Client: What surface does this minibinder cover on its target, a Cro/CI family transcriptional regulator from Zooshikellaceae?

Target: MKKVDVIKYFGSASKLASALGIKPAAISQWKEYIPPLRAYQLEHLTNGKLKANKPLQALPHKPKQPRKEAHHDPSIFKTSTETAG

Starting binder: MSLIERVIALGRAMRRELKRMKDLSKADRKARLRRKFPASARLIGRRLFDMIVDTVVEEAAAEEANN

Structure prediction before any mutation:
Amino acid sequence: MKKVDVIKYFGSASKLASALGIKPAAISQWKEYIPPLRAYQLEHLTNGKLKANKPLQALPHKPKQPRKEAHHDPSIFKTSTETAG
Amino acid sequence: MSLIERVIALGRAMRRELKRMKDLSKADRKARLRRKFPASARLIGRRLFDMIVDTVVEEAAAEEANN
């Protein structure tokens, strides 16, 4: 979700800031993409009209197969709390 | 409560805690927030959690500087 696209959706940075409960100064320090927290907040307050980027959409139902999908690596039991099983 | 709702609530809780940290540097605020919410970090994942901490601290600092 790009900052410029969200600003266009709300009409101005001031309107966006008001919707989020922050000041425009906070938006000014954002980079090209809005932070995930604010992306989720915008999706929630627009009732899904804006879709957050889901960089942590870790739903295992439809992930692309990883390149190194060599089953489970049992040598890392302690670091893996979720084994496919 | 959905994961999105938990993320939003976490952001609000962090902003509440930041009001108690106005005497700390930005780096110290981030470090303290990272330690205060271990259950939330586990729930939403370390990377998203760290990004949220950075977001709320940087935004608050920018607002303070530009009041």
């Amino acid at each position: 979700m790009k900052k410029v696209d969200v600003i266009k959706y709300f009409g101005s940075a001031s309107k966006l800031a008001s919707a989020l409960g922050i000041k425009p100064a906070a938006i000014s320090q954002w980079k090209e993409y809005i932070p995930p927290l604010r992306a989720y907040q915008l999706e929630h307050l627009t009732n899904g009209k804006l879709k957050a980027n889901k960089p942590l959409q870790a739903l295992p139902h439809k992930p692309k197969q990883p390149r190194k999908e060599a089953h489970h690596d049992p040598s890392i039991f302690k670091t893996s709390t979720e084994t496919a099983g | 409560m959905s994961l999105i709702e938990r993320v939003i609530a976490l952001g609000r809780a962090m902003r509440r805690e930041l009001k108690r940290m106005k005497d700390l540097s930005k780096a110290d605020r981030k470090a303290r927030l990272r330690r205060k919410f271990p259950a939330s970090a586990r729930l939403i994942g370390r990377r998203l959690f760290d990004m949220i901490v950075d977001t709320v601290v940087e935004e608050a600092a920018a607002e303070e500087a530009n009041n």

Consultant: It covers a largely helical patch. The binder's helix 1 lies against target Y40, Q41 and H44, while its helix 4 runs across target P35 to R38 and on toward W30, Q29, A26 and K23. The structures and binding effects here are all predictions, and none of these binders has been made or tested. Each variant starts from the best design so far, called the parent.

Client: What do the swaps V56L and N67Q do?

Consultant: The modelled interaction gets stronger, and this becomes the parent. On helix 4, valine only grazes target L37, whereas the longer leucine settles against it. Position 67, at the binder's tip, skims target K23 either way. Better hydrophobic packing is the likely reason, though the swaps come together.

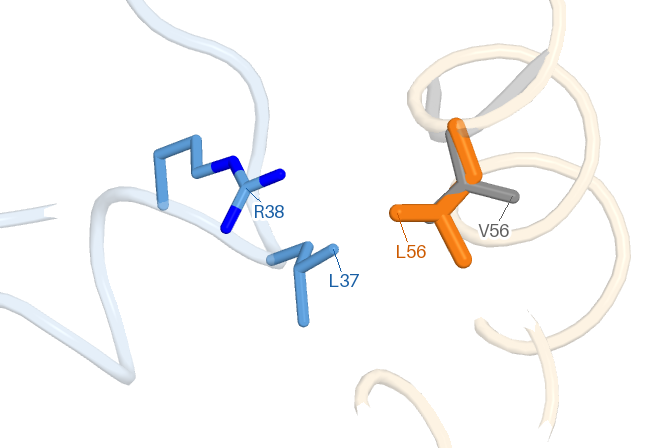
V56L beside target L37 and R38, with the old side chain gray, the new one orange and target residues blue. Only one of the repeated predictions is pictured each time, with dashes for its possible hydrogen bonds; the description keeps to bonds found in a majority of the models.

Client: How about L3I, E58K, E59I and E63D?

Consultant: The modelled interaction is far weaker, with no reliable placement of the binder. On the parent's helix 4, E59 forms a salt bridge with target R38 and a hydrogen bond with W30, while binder E63 hydrogen-bonds to the target's K23 backbone. Isoleucine cannot replace the first two bonds, and aspartate may be too short for the third.

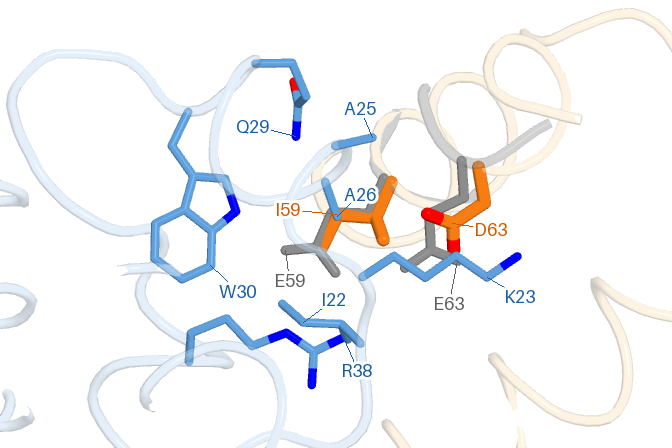
E59I and E63D near target K23, A26, W30 and R38.

Client: And E58Y with E63R?

Consultant: That pair greatly weakens the modelled interaction and leaves the pose uncertain. Binder E58 only brushes target Q29, so I suspect position 63 more: arginine brings positive charge to where glutamate rests against target K23.

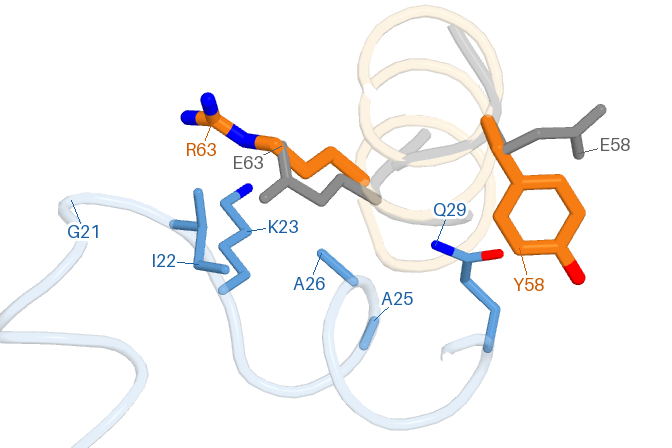
E63R and E58Y with target K23, A26 and Q29.

Client: What comes of L43R, I52F, L56I and A62M?

Consultant: A much weaker modelled interaction, without a dependable pose. The parent's I52 and L56 both lean on target L37, and its A62 meets target Q29. A ring, altered branching or added length could spoil that fit. Binder L43, on helix 3, has no lasting target contact.

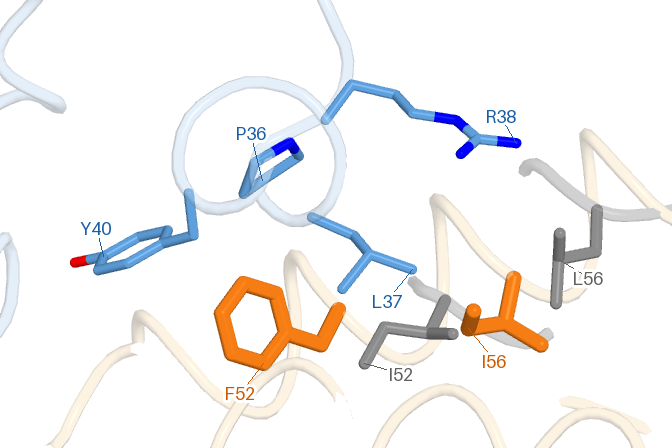
I52F and L56I beside target P36, L37, R38 and Y40.

Client: What about L48I, E59Q and E63I?

Consultant: Predicted binding weakens sharply, and the binder's position is unresolved. The swaps reshape the leucine lying on target Y40 and remove the negative charges facing target R38 and K23. Losing those charges plausibly matters beside two basic residues.

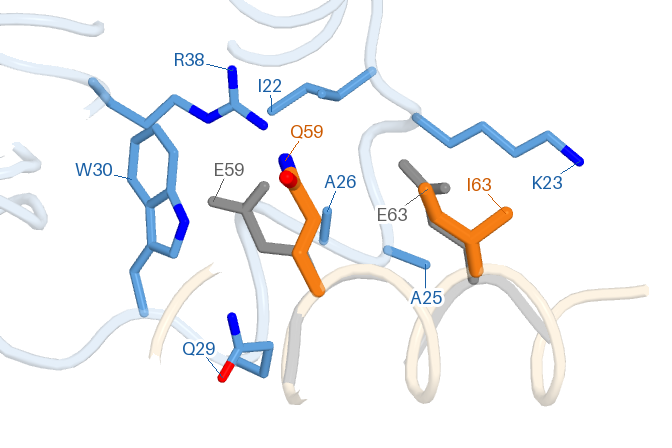
E59Q and E63I near target K23, A26, W30 and R38.

Client: How do I4M and T55D fare?

Consultant: The modelled interaction gets weaker, so the parent stays. Position 4, on helix 1, still covers target Y40, E43 and H44, and position 55 still meets target P35. Binder I8 even gains contact with target Y40, so the contacts do not explain the decline.

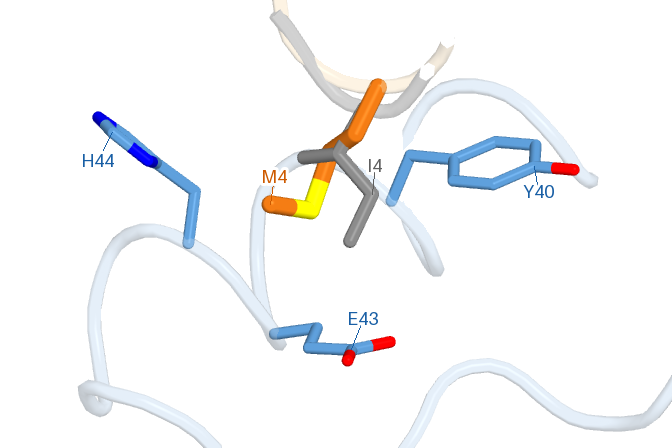
I4M beside target Y40, E43 and H44.

Client: Suppose the swaps are M51L, I52D and E63W.

Consultant: Then the modelled interaction is far weaker, and no trustworthy pose emerges. The parent's M51 and I52 cover target P36 and L37, a nonpolar patch that should suit aspartate poorly. Tryptophan also replaces the acid next to target K23 with a bulky ring.

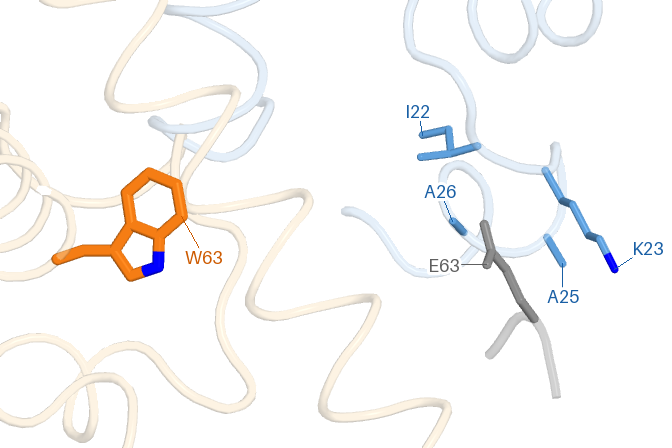
E63W with target I22, K23, A25 and A26.

Client: What happens with I4L, L56F and A62I?

Consultant: They weaken the modelled interaction severely, leaving the new contacts unknown. In the parent, these positions meet target Y40, L37 and Q29, respectively. All remain hydrophobic, which suggests that size and shape matter too.

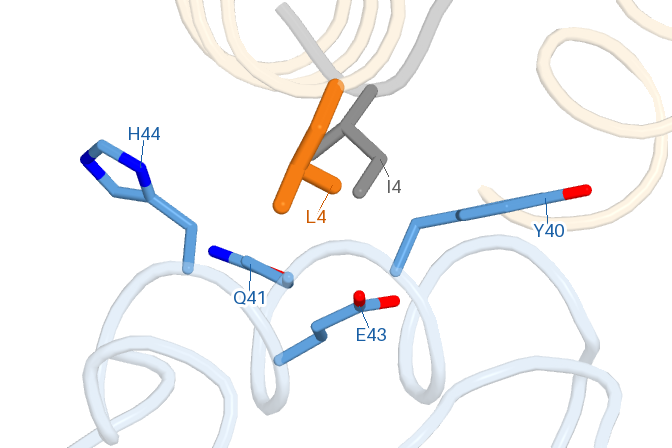
I4L near target Y40, Q41, E43 and H44.

Client: And L56Y together with E63I?

Consultant: Modelled binding is much weaker, with no settled pose. Tyrosine puts a larger, partly polar group by target L37, and isoleucine cannot make glutamate's hydrogen bond to the target's K23 backbone. Either could be responsible.

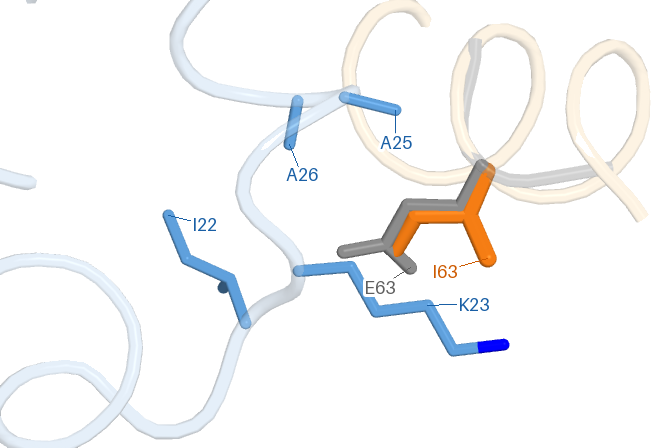
E63I beside target I22, K23, A25 and A26.

Client: What do E5M and N66S do?

Consultant: They strengthen the modelled interaction, and both carry forward. On helix 1, the parent's E5 has no steady partner, but methionine lies against target H44, and its flexible nonpolar chain may suit that ring. On helix 4, the shorter serine keeps only a glancing contact with target A25. Binder I4 also loses target H44, and binder E59 stops packing against target W30 while keeping its hydrogen bond.

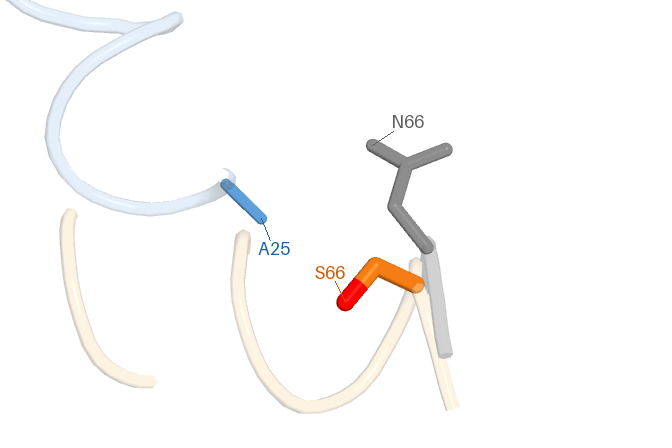
N66S next to target A25.

Client: How about I52V and E63Y?

Consultant: The modelled interaction becomes far weaker, and the pose is unreliable. Valine offers target L37 less hydrophobic surface, while tyrosine removes the charge beside target K23. Their effects cannot be separated here.

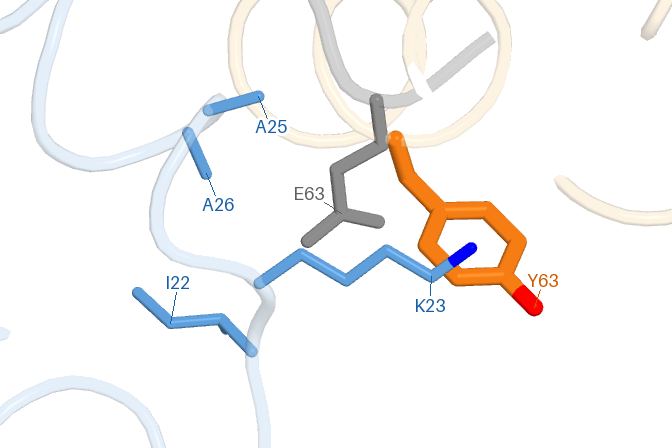
E63Y near target I22, K23, A25 and A26.

Client: What follows from E58D, E59R, A62M and E63L?

Consultant: A large weakening of the modelled interaction, with no credible placement. Arginine at 59 would face target R38, probably turning attraction into repulsion. Leucine at 63 also gives up the hydrogen bond to target K23, and the other swaps alter the side chains by target Q29.

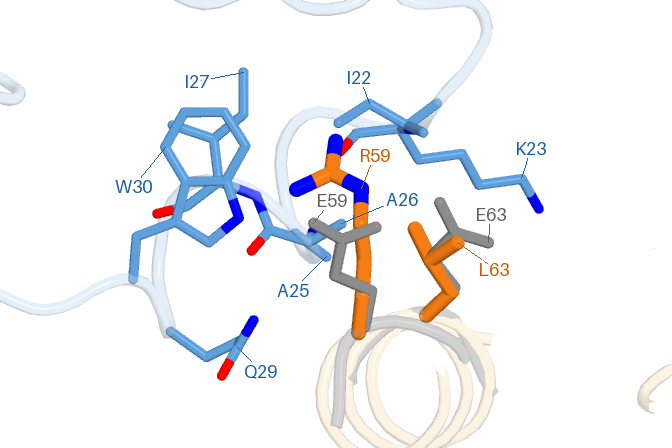
E59R and E63L with target K23, A26, Q29 and W30.

Client: And I4M, R15E, I44V and T55D?

Consultant: The modelled interaction gets stronger, making this the parent. On helix 1, position 15 trades a hydrogen bond to the target's G21 backbone for a salt bridge with target R38. Binder M4 reaches target H44 as well as Y40 and E43. On helix 3, position 44 loses a backbone hydrogen bond to target Q57, while binder D55 stays on target P35. Binder L48 shifts from target Y40 to P36.

Since I4M and T55D weaken predicted binding in an earlier parent, the benefit may come from the other two swaps or from the changed surroundings, which now include binder M5.

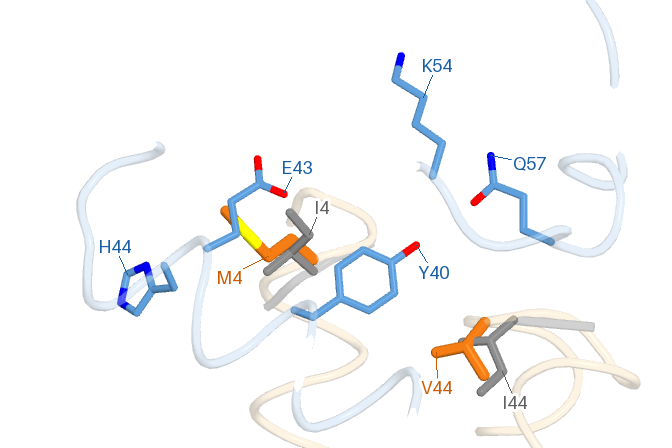
I4M and I44V with target Y40, E43, H44, K54 and Q57.

Client: What about M5W, R47K, I52M and E59Q?

Consultant: The modelled interaction comes out far weaker. Glutamine at 59 hydrogen-bonds to target R38, but the salt bridge and the bond to target W30 disappear. Methionine at 52 hardly reaches target L37. These losses seem likelier causes than position 5, which stays on target H44, or position 47, which loses only a faint contact with the target's L56.

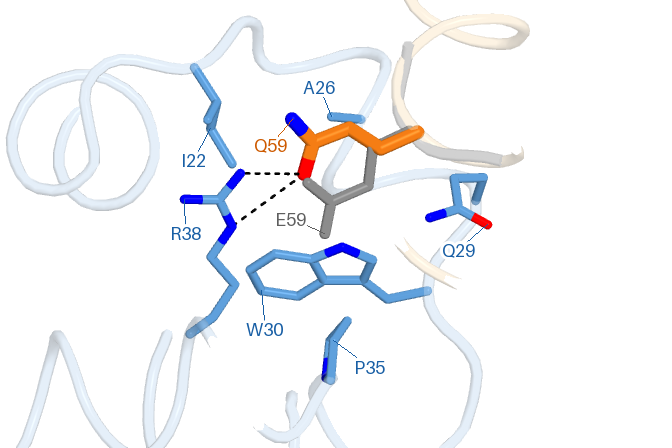
E59Q beside target A26, W30 and R38.

Client: How do M5H and L56Y fare?

Consultant: Together they make the modelled interaction much weaker. Tyrosine keeps contact with target L37 and adds hydrogen bonds to target R38 and Q41, while histidine at 5 largely loses target H44. That lost packing may be costly, or the new bonds may not repay the cost of taking polar groups out of water.

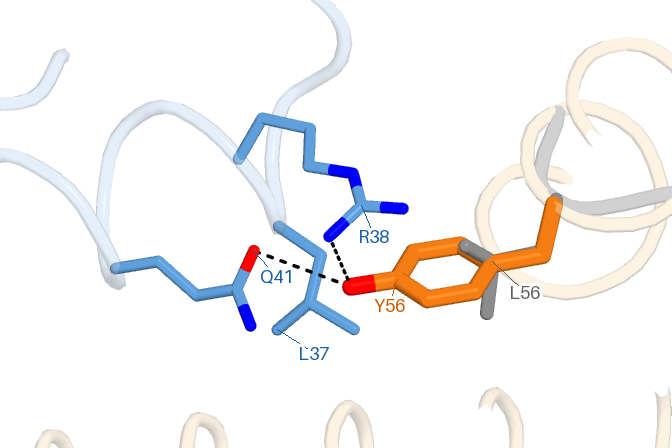
L56Y with target L37, R38 and Q41.

Client: Suppose the variant has M4L, L56M, A62M and Q67Y.

Consultant: Its modelled interaction is far weaker. Leucine at 4 keeps target Y40 but loses E43 and H44, and binder V7 loses target L37. Methionine at 56 stays on target L37, methionine at 62 spreads over target A25, A26 and Q29, and tyrosine at 67 finds no steady partner. Thinner packing along helix 1 may outweigh the added contacts.

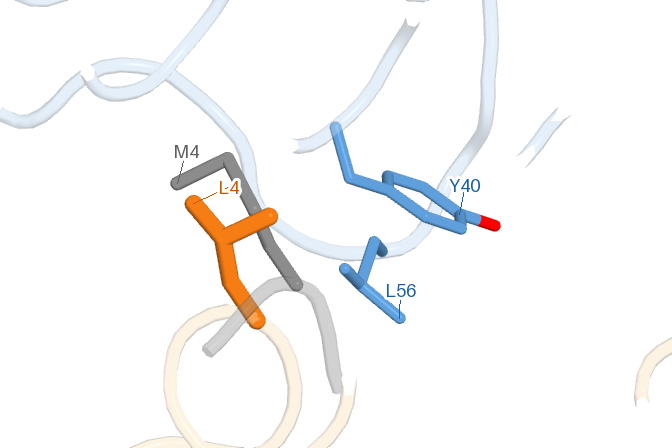
M4L near target Y40 and the target's L56.

Client: What comes of E15T, K30R and F49Y?

Consultant: A stronger modelled interaction, and all three pass into the parent. Threonine gives up the salt bridge to target R38, so that bridge appears dispensable. Positions 30, on helix 2, and 49, on helix 4, have no steady target contact before or after. The contacts leave this gain unexplained.

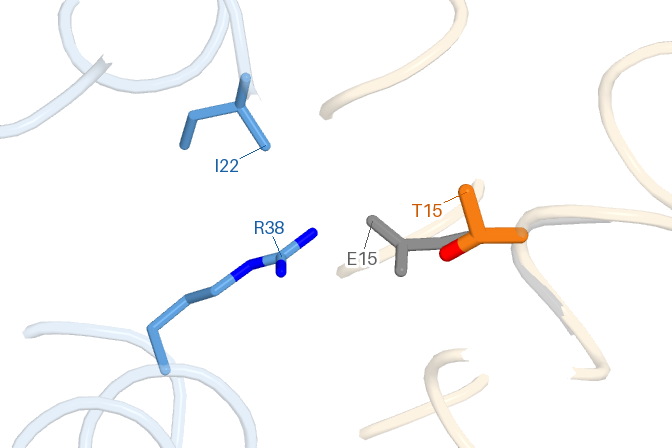
E15T with target I22 and R38.

Client: And L3I, I52V and E59D?

Consultant: Here the modelled interaction weakens greatly. Yet aspartate keeps the bonds to target W30 and R38, valine still meets target L37, and position 3 stays peripheral. Elsewhere, binder V7 and L48 lose target L37 and P36, respectively, while binder M51 and D55 gain contacts. The shorter side chains may hold their partners only through a less favorable seating.

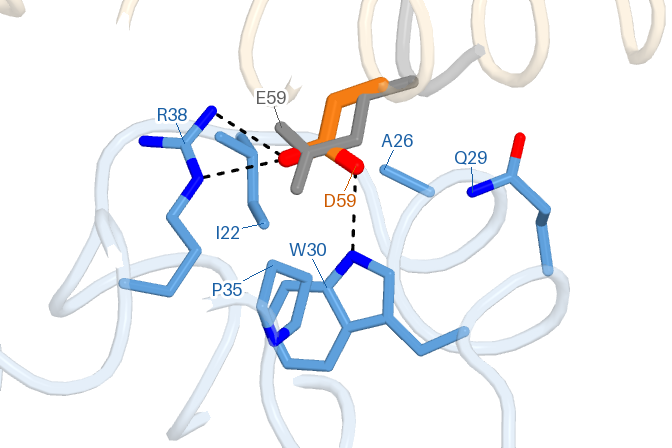
E59D beside target A26, W30 and R38.

Client: What do V7A, M51E and E58R do?

Consultant: The modelled interaction is about the same, so the parent is kept. Alanine at 7 loses target L37 but retains Y40, glutamate at 51 still lies on target P36, and arginine at 58 gains a hydrogen bond to target Q29. Gains and losses may cancel.

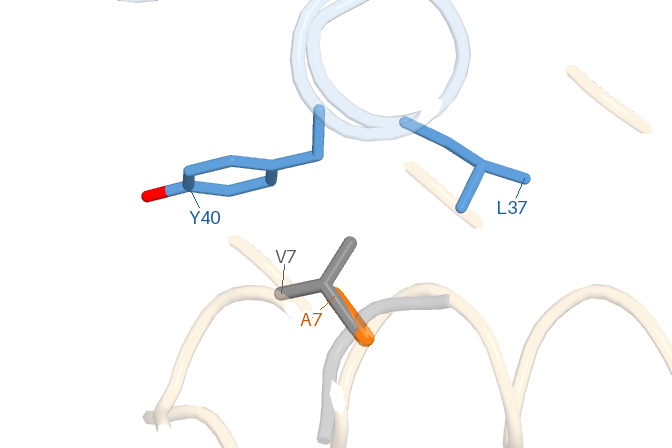
V7A near target L37 and Y40.

Client: Which design is best overall?

Consultant: The one carrying I4M, E5M, R15T, K30R, I44V, F49Y, T55D, V56L, N66S and N67Q. Its modelled interaction is far stronger than the starting binder's, and its interface is predicted with confidence.

Final binder: MSLMMRVIALGRAMTRELKRMKDLSKADRRARLRRKFPASARLVGRRLYDMIVDDLVEEAAAEEASQ

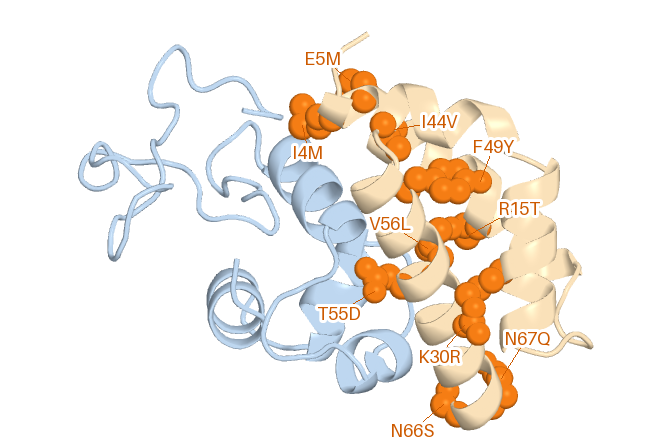
The whole final complex, with the target pale blue, the binder pale orange and side chains that differ from the start as orange spheres.

Client: So what does this target want from a binder?

Consultant: The predictions favor a hydrophobic face with two glutamates alongside it. On helix 1, binder M4, M5, V7 and I8 supply nonpolar side chains around target Y40 and H44. On helix 4, binder L48 and M51 cover target P36, D55 rests on target P35, and I52 and L56 fit target L37. Binder E59 pairs with target R38 and W30, a small A62 sits by target Q29, and E63 reaches the target's K23 backbone.

They disfavor neutralizing, reversing or shortening either glutamate, replacing I52 or L56, enlarging A62, or putting leucine at 4. Every such variant has much weaker predicted binding, though each carries other swaps too. Binder positions 7, 51 and 58 appear more tolerant. Overall, the predictions favor preserving the close nonpolar fit and both glutamates over adding polar bonds.